Design review of a minibinder against Oceanirhabdus purine nucleoside phosphorylase

The target was purine nucleoside phosphorylase from Oceanirhabdus, and the chain used may represent one domain of the protein.

Target sequence: MLNDFKEKIVKNFKFYNFSTEKAEIFFSTNINGIDFKKDTKEGKRFLSMLPEWFNFEKVIYLNQTHSNDILVDPKEVIDGDGIITSKEKVAIGVFGADCTPIIIHDKHNGIVGAVHSGWKGTLNGILTECIQKLINSFNSKCNDIEIFIGPHARRCCYEVNYELIDEFNSKELYRGHINDGRMLNLTECIKLQLKELGIKEENIHDIGKCTICNKEFHSYRRDKESSGRNFAFVFLK

Starting minibinder, 79 residues: RILDAVEAMLDRNGLRDLSPEAREFLRRLAERAGRGRLDQDDIDDFYAYPGFASDRSREAARRRRRFADELADFLRRNL

Co-folded model of the target and the binder:
Amino acid sequence: MLNDFKEKIVKNFKFYNFSTEKAEIFFSTNINGIDFKKDTKEGKRFLSMLPEWFNFEKVIYLNQTHSNDILVDPKEVIDGDGIITSKEKVAIGVFGADCTPIIIHDKHNGIVGAVHSGWKGTLNGILTECIQKLINSFNSKCNDIEIFIGPHARRCCYEVNYELIDEFNSKELYRGHINDGRMLNLTECIKLQLKELGIKEENIHDIGKCTICNKEFHSYRRDKESSGRNFAFVFLK
Amino acid sequence: RILDAVEAMLDRNGLRDLSPEAREFLRRLAERAGRGRLDQDDIDDFYAYPGFASDRSREAARRRRRFADELADFLRRNL
């Protein structure tokens, strides 16, 4: 009841899937060794298989730098942490191992976005930047926007230093709401951004899965240099 | 040699009393940088790393912040 994500198995690999009228959303797992670390031969191979597996034409992704940069229909792999497209059968995606992948869908205008929101992107509001770009540049309306929050480091496991806690609490939006001791609640930070923007709770779909404690996901905090990467992606049908 | 630079940064910033866990974390980070395997996630995790903070005074926090910025700049040159 907290989410309507379904498991989808392809070639023994497991994904979580959410379908809307116009779009398909996927969050990968590490089940049976799938790994989307883009700078490796195997990661590139898995990325190249997604079009055939899920019936779309190509996948677009970025060289993520933990920025607030949102790109519209990038033609090549360039620096950035968010992508927007209205092109059908073109998947856009973001990589992570604990950082929050967020999929945005304007269900009326047929637009999708994908953002990579680690603690820096969360602090600096990359999700807000993306949604404001949809509203201002694509004429999207808040009531038509749905948000899909993928697996990430959650309050149960995401211990950080006090300096970072203090930095989050220095922001009025977050003050007093976002930590339990040294456990940082990035999920709450994201939901506070959405509430401030006027996004309705019924349009927010949180998968509710922590990458650190759920071994079915790659996690940098847990596995360090041995970690692979998860891939969160969306395409318009 | 990257480890020697990290030790020098610790000394310059007055951070000689690190826990064994914090020192091991820095050693692994320096090793990855030396192999050219550092990425932005390593730097991001370093900034958030909980293992430094036994002394919660403002002076200690300033020393840790200064060290963190210096080390992050150094590590980015190895990306």
């Amino acid at each position: 009841m907290l989410n309507d994500f379904k498991e989808k198995i392809v070639k023994n690999f497991k994904f979580y899937n959410f379908s809307t009228e116009k779009a398909e959303i996927f969050f990968s797992t590490n089940i049976n060794g799938i790994d989307f670390k883009k700078d490796t031969k195997e990661g590139k191979r898995f990325l190249s298989m997604l079009p055939e597996w899920f019936n779309f034409e190509k996948v677009i992704y970025l060289n993520q730098t933990h920025s607030n940069d949102i790109l519209v229909d990038p033609k090549e792999v360039i620096d950035g942490d968010g992508i927007i497209t209205s092109k059908e059968k073109v998947a856009i995606g973001v990589f992570g191992a604990d950082c929050t992948p967020i999929i945005i869908h304007d269900k009326h205008n047929g637009i999708v976005g994908a953002v990579h929101s680690g603690w820096k992107g969360t602090l600096n509001g990359i999700l807000t930047e993306c949604i404001q770009k949809l509203i201002n540049s694509f004429n999207s309306k808040c009531n038509d926007i749905e948000i899909f929050i993928g697996p990430h480091a959650r309050r149960c496991c995401y211990e950080v230093n006090y300096e970072l806690i203090d930095e989050f609490n220095s922001k009025e939006l977050y003050r007093g709401h976002i930590n339990d001791g040294r456990m940082l609640n990035l999920t709450e930070c994201i939901k506070l951004q959405l509430k401030e923007l006027g996004i309705k709770e019924e349009n927010i779909h949180d998968i509710g899965k922590c990458t650190i404690c759920n071994k079915e996901f790659h996690s940098y905090r847990r596995d360090k240099e041995s970690s692979g990467r998860n891939f969160a992606f969306v395409f318009l049908k | 040699r990257i480890l020697d630079a990290v030790e020098a940064m610790l000394d310059r910033n007055g951070l000689r009393d690190l826990s064994p866990e914090a020192r091991e974390f820095l050693r692994r980070l320096a090793e990855r940088a030396g192999r050219g395997r550092l990425d932005q996630d390593d730097i991001d995790d370093f900034y958030a790393y909980p293992g430094f903070a036994s002394d919660r005074s403002r002076e200690a926090a300033r020393r840790r912040r200064r060290f963190a910025d210096e080390l992050a700049d150094f590590l980015r040159r190895n990306l």

The site on the target consisted largely of loops, together with helical stretches around W119 and E163. It combined basic residues such as K120, R221 and R229, acidic ones such as D79, E167 and E225, and the rings of H66, W119 and Y220. All structures and binding outcomes described here were inferred by computation, and none was measured.

The starting binder could not be placed on the target with confidence. Each variant was made from the best design so far and compared with it, and its mutations were carried forward only if it ranked higher.

1. R32A removed most of a basic side chain from the binder's helix 2, and R65K exchanged one basic residue for another in helix 4. Neither arginine had an assignable target contact. The pair was predicted to be damaging and was dropped. The variant's placement was uncertain too, so contacts could not explain the result or show which mutation mattered.

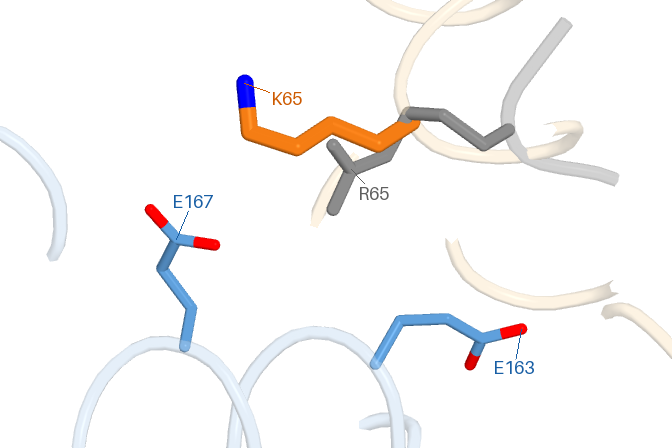
Binder mutation R65K with target E163 and E167, showing the old side chain in gray, the new one in orange and the target's residues in blue. Each close-up shows one of several predicted models, with close polar atoms joined by dashes; a bond that most other predictions lack is treated as absent in the text.

2. R56K replaced an arginine in a binder loop, whose partners on the target were unknown. The change was predicted to be tolerated, with about the same standing, and the starting design remained the best so far. No dependable pose emerged. Keeping a long, positively charged side chain may have made the exchange neutral.

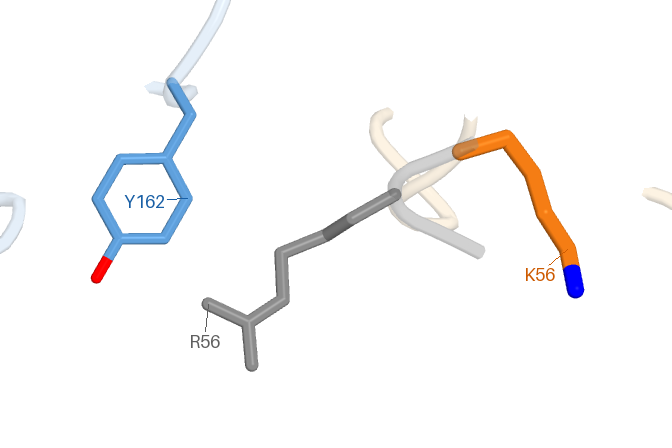
Binder mutation R56K with target Y162.

3. F25W enlarged an aromatic residue in helix 2 that had no established contact. Tryptophan was predicted to be tolerated but brought no advantage, and it was not kept. The binder's position stayed unresolved, leaving no way to tell how either ring met the target.

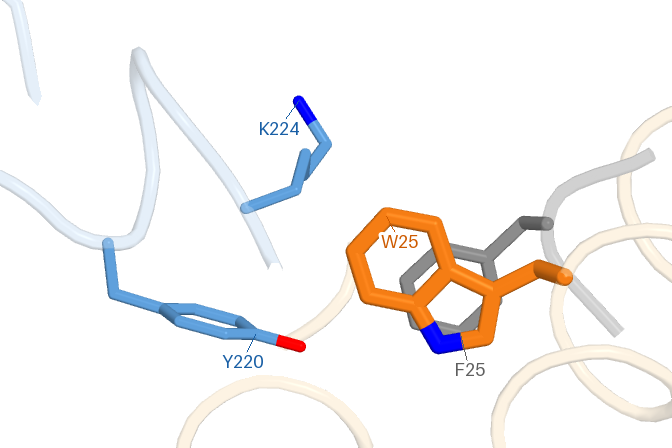
Binder mutation F25W with target Y220 and K224.

4. R28Q removed a positive charge from helix 2, while D41R turned a negative charge positive in helix 3. What the original residues touched was unknown. Together the mutations were predicted to be damaging, and both were discarded. The charge reversal was the more drastic chemistry, but with two changes and no reliable pose it could not be singled out.

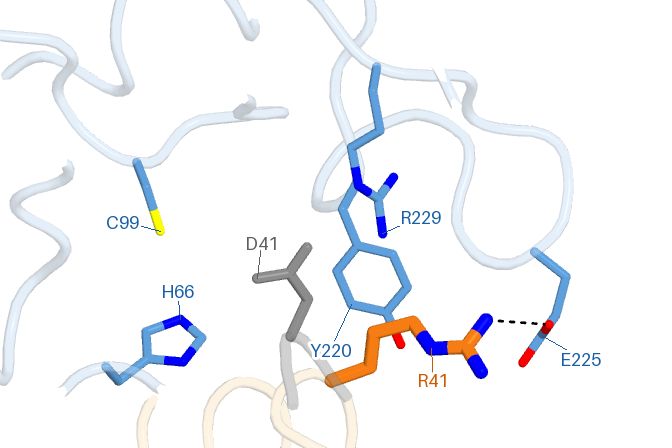
Binder mutation D41R with target H66, Y220, E225 and R229.

5. D42Y and A48E altered helix 3, replacing an acid with an aromatic ring and a methyl group with a longer acidic side chain. Neither starting residue had a defined partner. This combination was predicted to be damaging and was set aside. The modelled complex remained too uncertain to supply a reason.

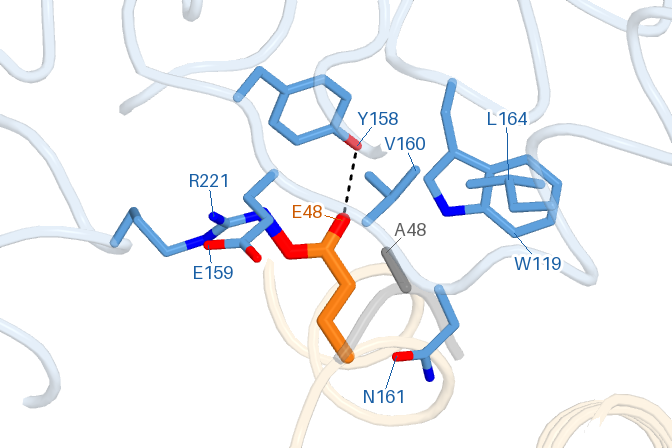
Binder mutation A48E with target residues including W119, Y158, N161 and R221.

6. F25L made the helix 2 aromatic residue aliphatic, and D41G removed a side chain from helix 3. No contacts could be assigned beforehand. The prediction was that the pair was damaging, so the starting design stood. No trustworthy pose resulted. Glycine may have loosened the helix, although the loss of D41, shared with variant 4, or the change at position 25 could also have been responsible.

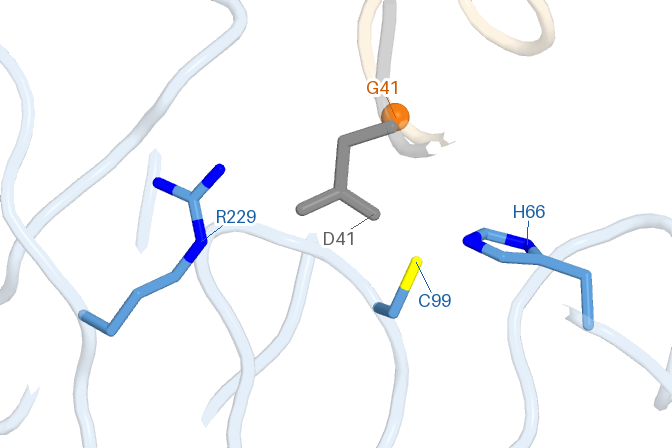
Binder mutation D41G with target H66, C99 and R229.

7. Y49Q put a flexible amide in place of a tyrosine in the loop after helix 3, where contacts were undetermined. On its own, this mutation was predicted to be damaging, and Y49 stayed. Although the variant could not be placed reliably, the single change suggested that the tyrosine's ring, its hydroxyl or both were useful.

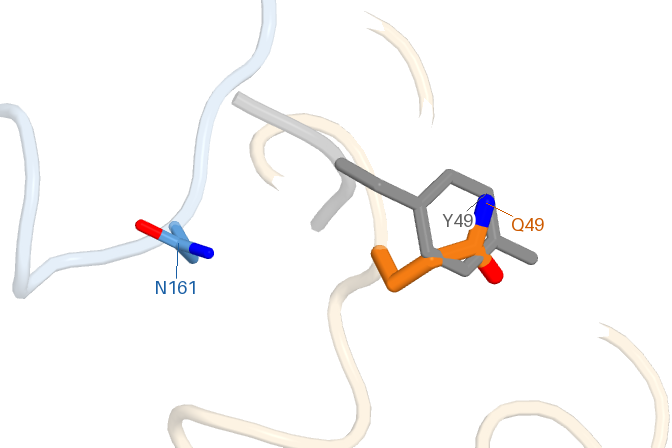
Binder mutation Y49Q with target N161.

8. R28M in helix 2 and R65L in helix 4 replaced arginines with hydrophobic residues, and Y49F removed the loop tyrosine's hydroxyl. None of the three had known partners. The set was predicted to be damaging and was not carried forward. Placement was again doubtful, and the accompanying loss of two charges prevented any separate judgement of the hydroxyl.

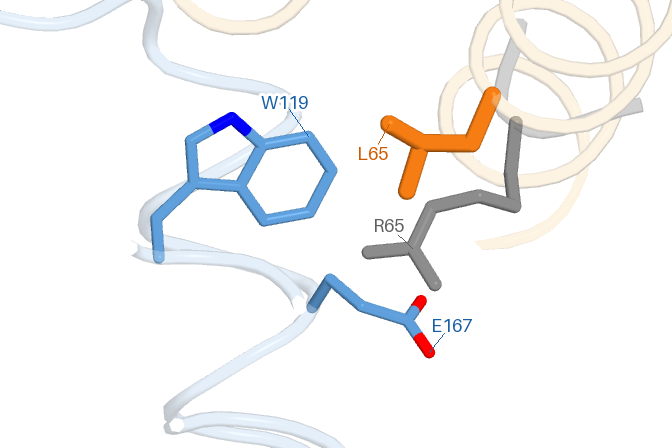
Binder mutation R65L with target W119 and E167, with the old binder superimposed on the new pose.

9. D39E lengthened an acid in the binder loop before helix 3, and Y49L substituted a branched aliphatic side chain for the tyrosine. The old contacts were unresolved. These mutations were predicted to be damaging, and neither was retained. There was no secure pose to interpret. The result fitted a preference for tyrosine at position 49, though D39E may have contributed.

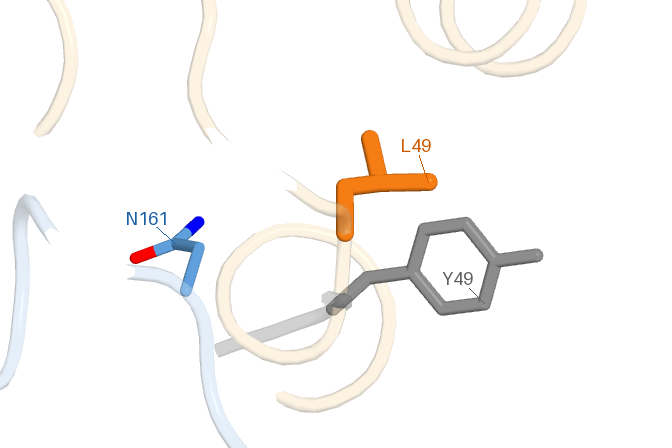
Binder mutation Y49L with target N161.

10. R28Q in helix 2 was paired with P50Q in the loop after helix 3, both at positions without established contacts. A damaging effect was predicted, leaving the starting design as the best so far. The variant's contacts were equally uncertain. Losing proline may have relaxed a useful loop shape, but every variant lacking R28 had also ranked lower, always in company with other changes.

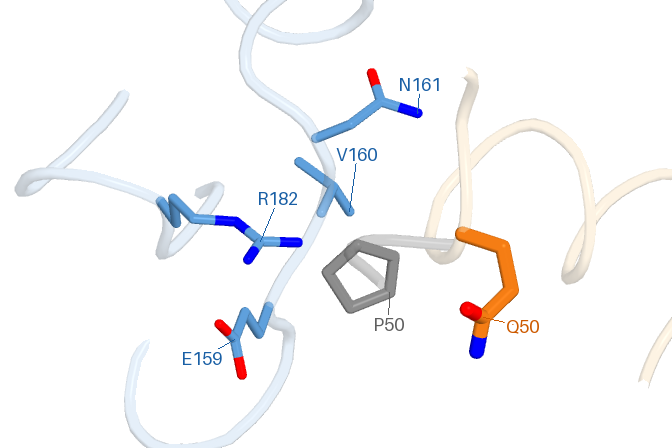
Binder mutation P50Q with target E159, V160, N161 and R182.

11. D4A removed an acid from helix 1, R37Y put an aromatic ring in the loop before helix 3, and D42E lengthened an acid within that helix. None of the old residues had a defined partner. The combination was predicted to be advantageous and became the best design so far. The binder now had a credible pose, in which its Y37 hydrogen-bonded to target K37 and lay against target K37 and D39, while its E42 rested on target Y220. A4 made no consistent target contact. The new packing may have helped settle the binder, and alanine may have stabilized helix 1, but their contributions were not separated.

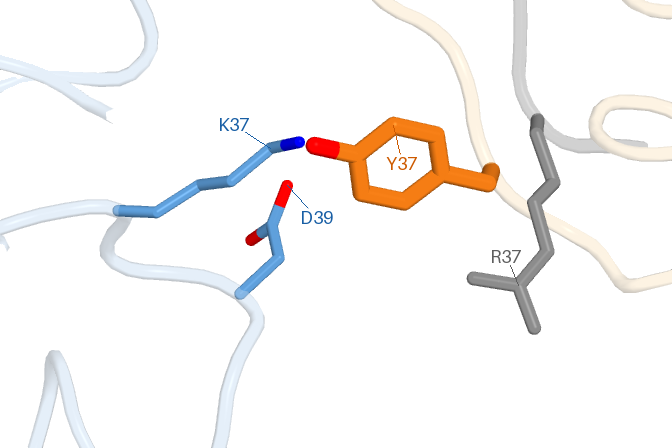
Binder mutation R37Y with target K37 and D39.

12. F25R added a positive charge to helix 2, and Q40E added a negative one to helix 3. F25 had only grazed target Y220, and Q40 had packed against target T65 and H66. The two were predicted to be advantageous together and were carried forward. R25 hydrogen-bonded to Y220 and lay against target K224 despite their like charges, while E40 kept only the T65 contact. Elsewhere, the backbone of binder A48 gained a hydrogen bond to target N161, A48 lost its packing against target W119, and binder Y37 lost its hydrogen bond to target K37. The new hydrogen bonds may have outweighed those losses, though neither mutation could be credited alone.

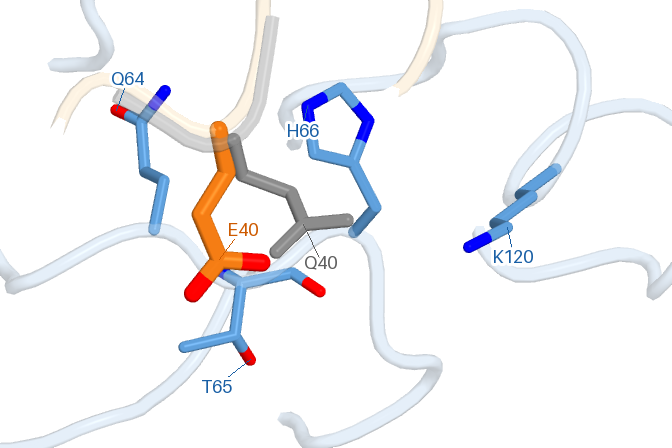
Binder mutation Q40E with target Q64, T65, H66 and K120.

13. D44F and A48D changed helix 3, and A61S changed helix 4. D44 had packed against target H66 and K120, with a hydrogen bond to the first and a salt bridge to the second. A48 had hydrogen-bonded through its backbone to target N161, and A61 had touched target N161 and E163. The trio was predicted to be damaging and was dropped. F44 retained only packing with H66, and S61 only with E163. D48 touched target W119, hydrogen-bonded to Y158 and formed a salt bridge with R221, but the bonds to N161 were gone. Binder P50 and R58 also lost their packing with N161 and E163, respectively. Disturbing this stretch of the target plausibly cost more than the aspartate's new contacts returned.

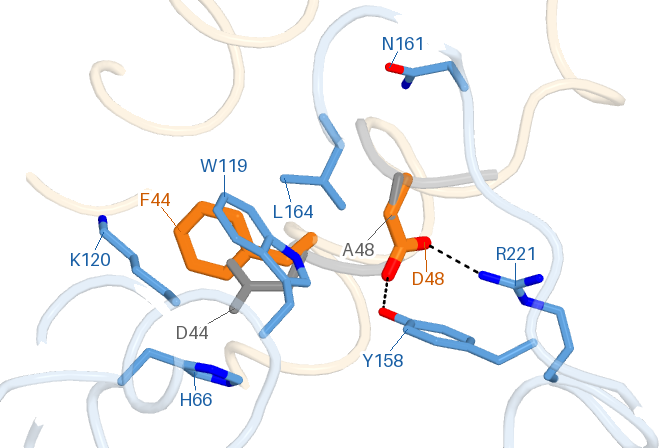
Binder mutations A48D and D44F with target residues including H66, W119, K120, Y158, N161 and R221.

14. D44Q replaced the same helix 3 aspartate, the partner of target H66 and K120, with a longer, neutral amide. This single mutation was predicted to be advantageous and joined the best design so far. Q44 still lay against H66 and made a hydrogen bond involving the backbone with target W119, while the H66 hydrogen bond and K120 salt bridge disappeared. That salt bridge was apparently dispensable, and a neutral polar side chain may have fitted better beside H66 and W119.

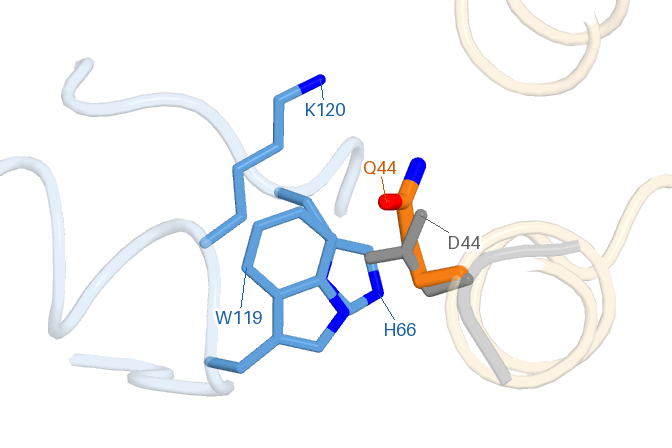
Binder mutation D44Q with target H66, W119 and K120.

15. R25Y returned an aromatic ring to helix 2, and D41N neutralized an acid in helix 3. R25 had been lying against the like-charged target K224, while D41 had a hydrogen bond to target H66 and a salt bridge with target R229. The pair was predicted to be severely damaging and was rejected. Y25 packed against and hydrogen-bonded to target Y220, and N41 kept the H66 bond but lost the salt bridge. Farther away, binder A48 lost a backbone hydrogen bond to target N161, A61 lost its packing there, and R58 no longer packed against target E163. Losing the charge opposite R229 was a likely cause, consistent with variants 4 and 6, although position 41 was never changed alone.

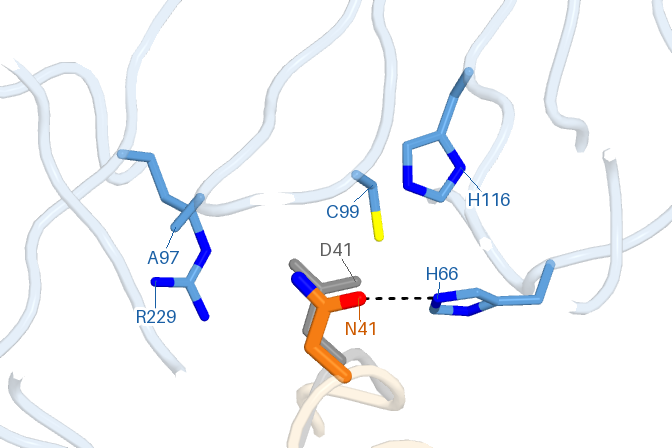
Binder mutation D41N with target H66, A97, C99, H116 and R229.

16. Y49M exchanged the loop tyrosine, which had rested against target R221, for a flexible hydrophobic side chain. Methionine was predicted to be damaging, so Y49 was retained. M49 made a backbone hydrogen bond with target N161, and binder A48 regained contact with target W119, but the packing against R221 was lost. Binder Y47, P50 and R58 also lost packing with target L164, N161 and E163, respectively. Tyrosine may have braced this region by laying its ring against the arginine. Every variant replacing it ranked lower, including the one with phenylalanine, so a role for the hydroxyl remained possible.

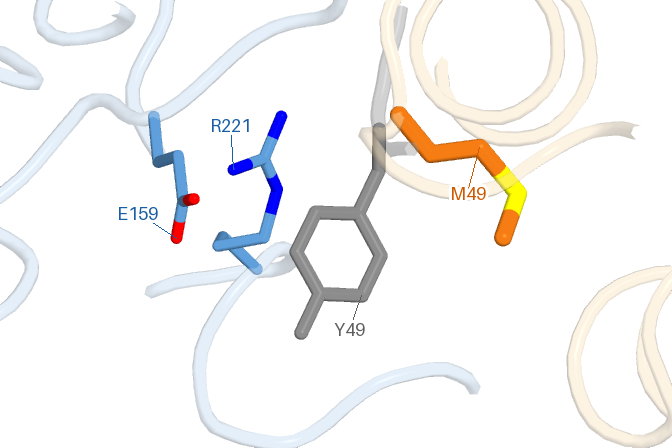
Binder mutation Y49M with target E159 and R221.

17. Y37R restored the original arginine in the loop before helix 3, and L79R made the binder's last residue basic. Y37 had been touching target D39, whereas L79 had no persistent target contact. The pair was predicted to be advantageous, and both mutations were kept. R37 still packed against target D39, and binder R79 formed a salt bridge with target D79. That added charge pair was a plausible source of the gain, though arginine may also have suited the acidic D39 better than a tyrosine that had already lost its hydrogen bond.

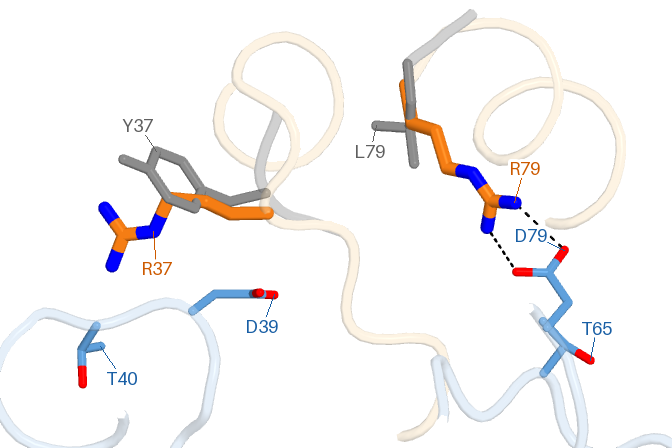
Binder mutations Y37R and L79R with target D39, T40, T65 and D79.

Variant 17 was the best design overall, ranking far above the start and having a confidently predicted interface. It carried D4A, F25R, Q40E, D42E, D44Q and L79R, with position 37 back at arginine.

Final sequence: RILAAVEAMLDRNGLRDLSPEARERLRRLAERAGRGRLDEDEIQDFYAYPGFASDRSREAARRRRRFADELADFLRRNR

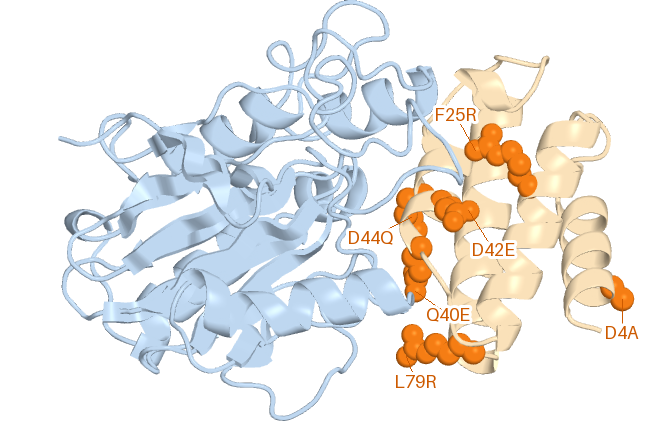
The whole final complex, with the target in pale blue, the binder in pale orange and the side chains that differ from the start as orange spheres.

The predictions favored an interface centred on helix 3 and its flanking loops, with acids facing the target's arginines. Binder D39 and D41 paired with target R229, and D45 with R221, while binder E40 and E42 packed against target T65 and Y220. At position 44, neutral glutamine was preferred to aspartate. Next came a closely fitted segment of the binder: aromatic Y47 against target W119 and L164, a small A48 with its backbone bonded to target N161, Y49 against target R221, and P50 along target E159 to N161. Glutamine at 44 and tyrosine at 49 had the clearest support, because single mutations tested them.

Around that centre, the predictions favored mostly basic side chains. Binder R28 and R32 paired with target E225, and binder R58, R62, R65 and R79 paired with target D166, E163, E167 and D79, respectively. Binder R25 hydrogen-bonded to target Y220, and the acidic D69 met target K120. These assignments rested on the final model and, for some positions, on combined mutations, so they were less certain.

The predictions argued against removing the acid at 41, replacing Y49 or P50, placing an acid at 48, or giving up the arginines at 28, 32 and 65, although among these only Y49 was tested in isolation. Variants that gained local contacts while loosening the modelled packing around target N161 and E163 consistently ranked lower.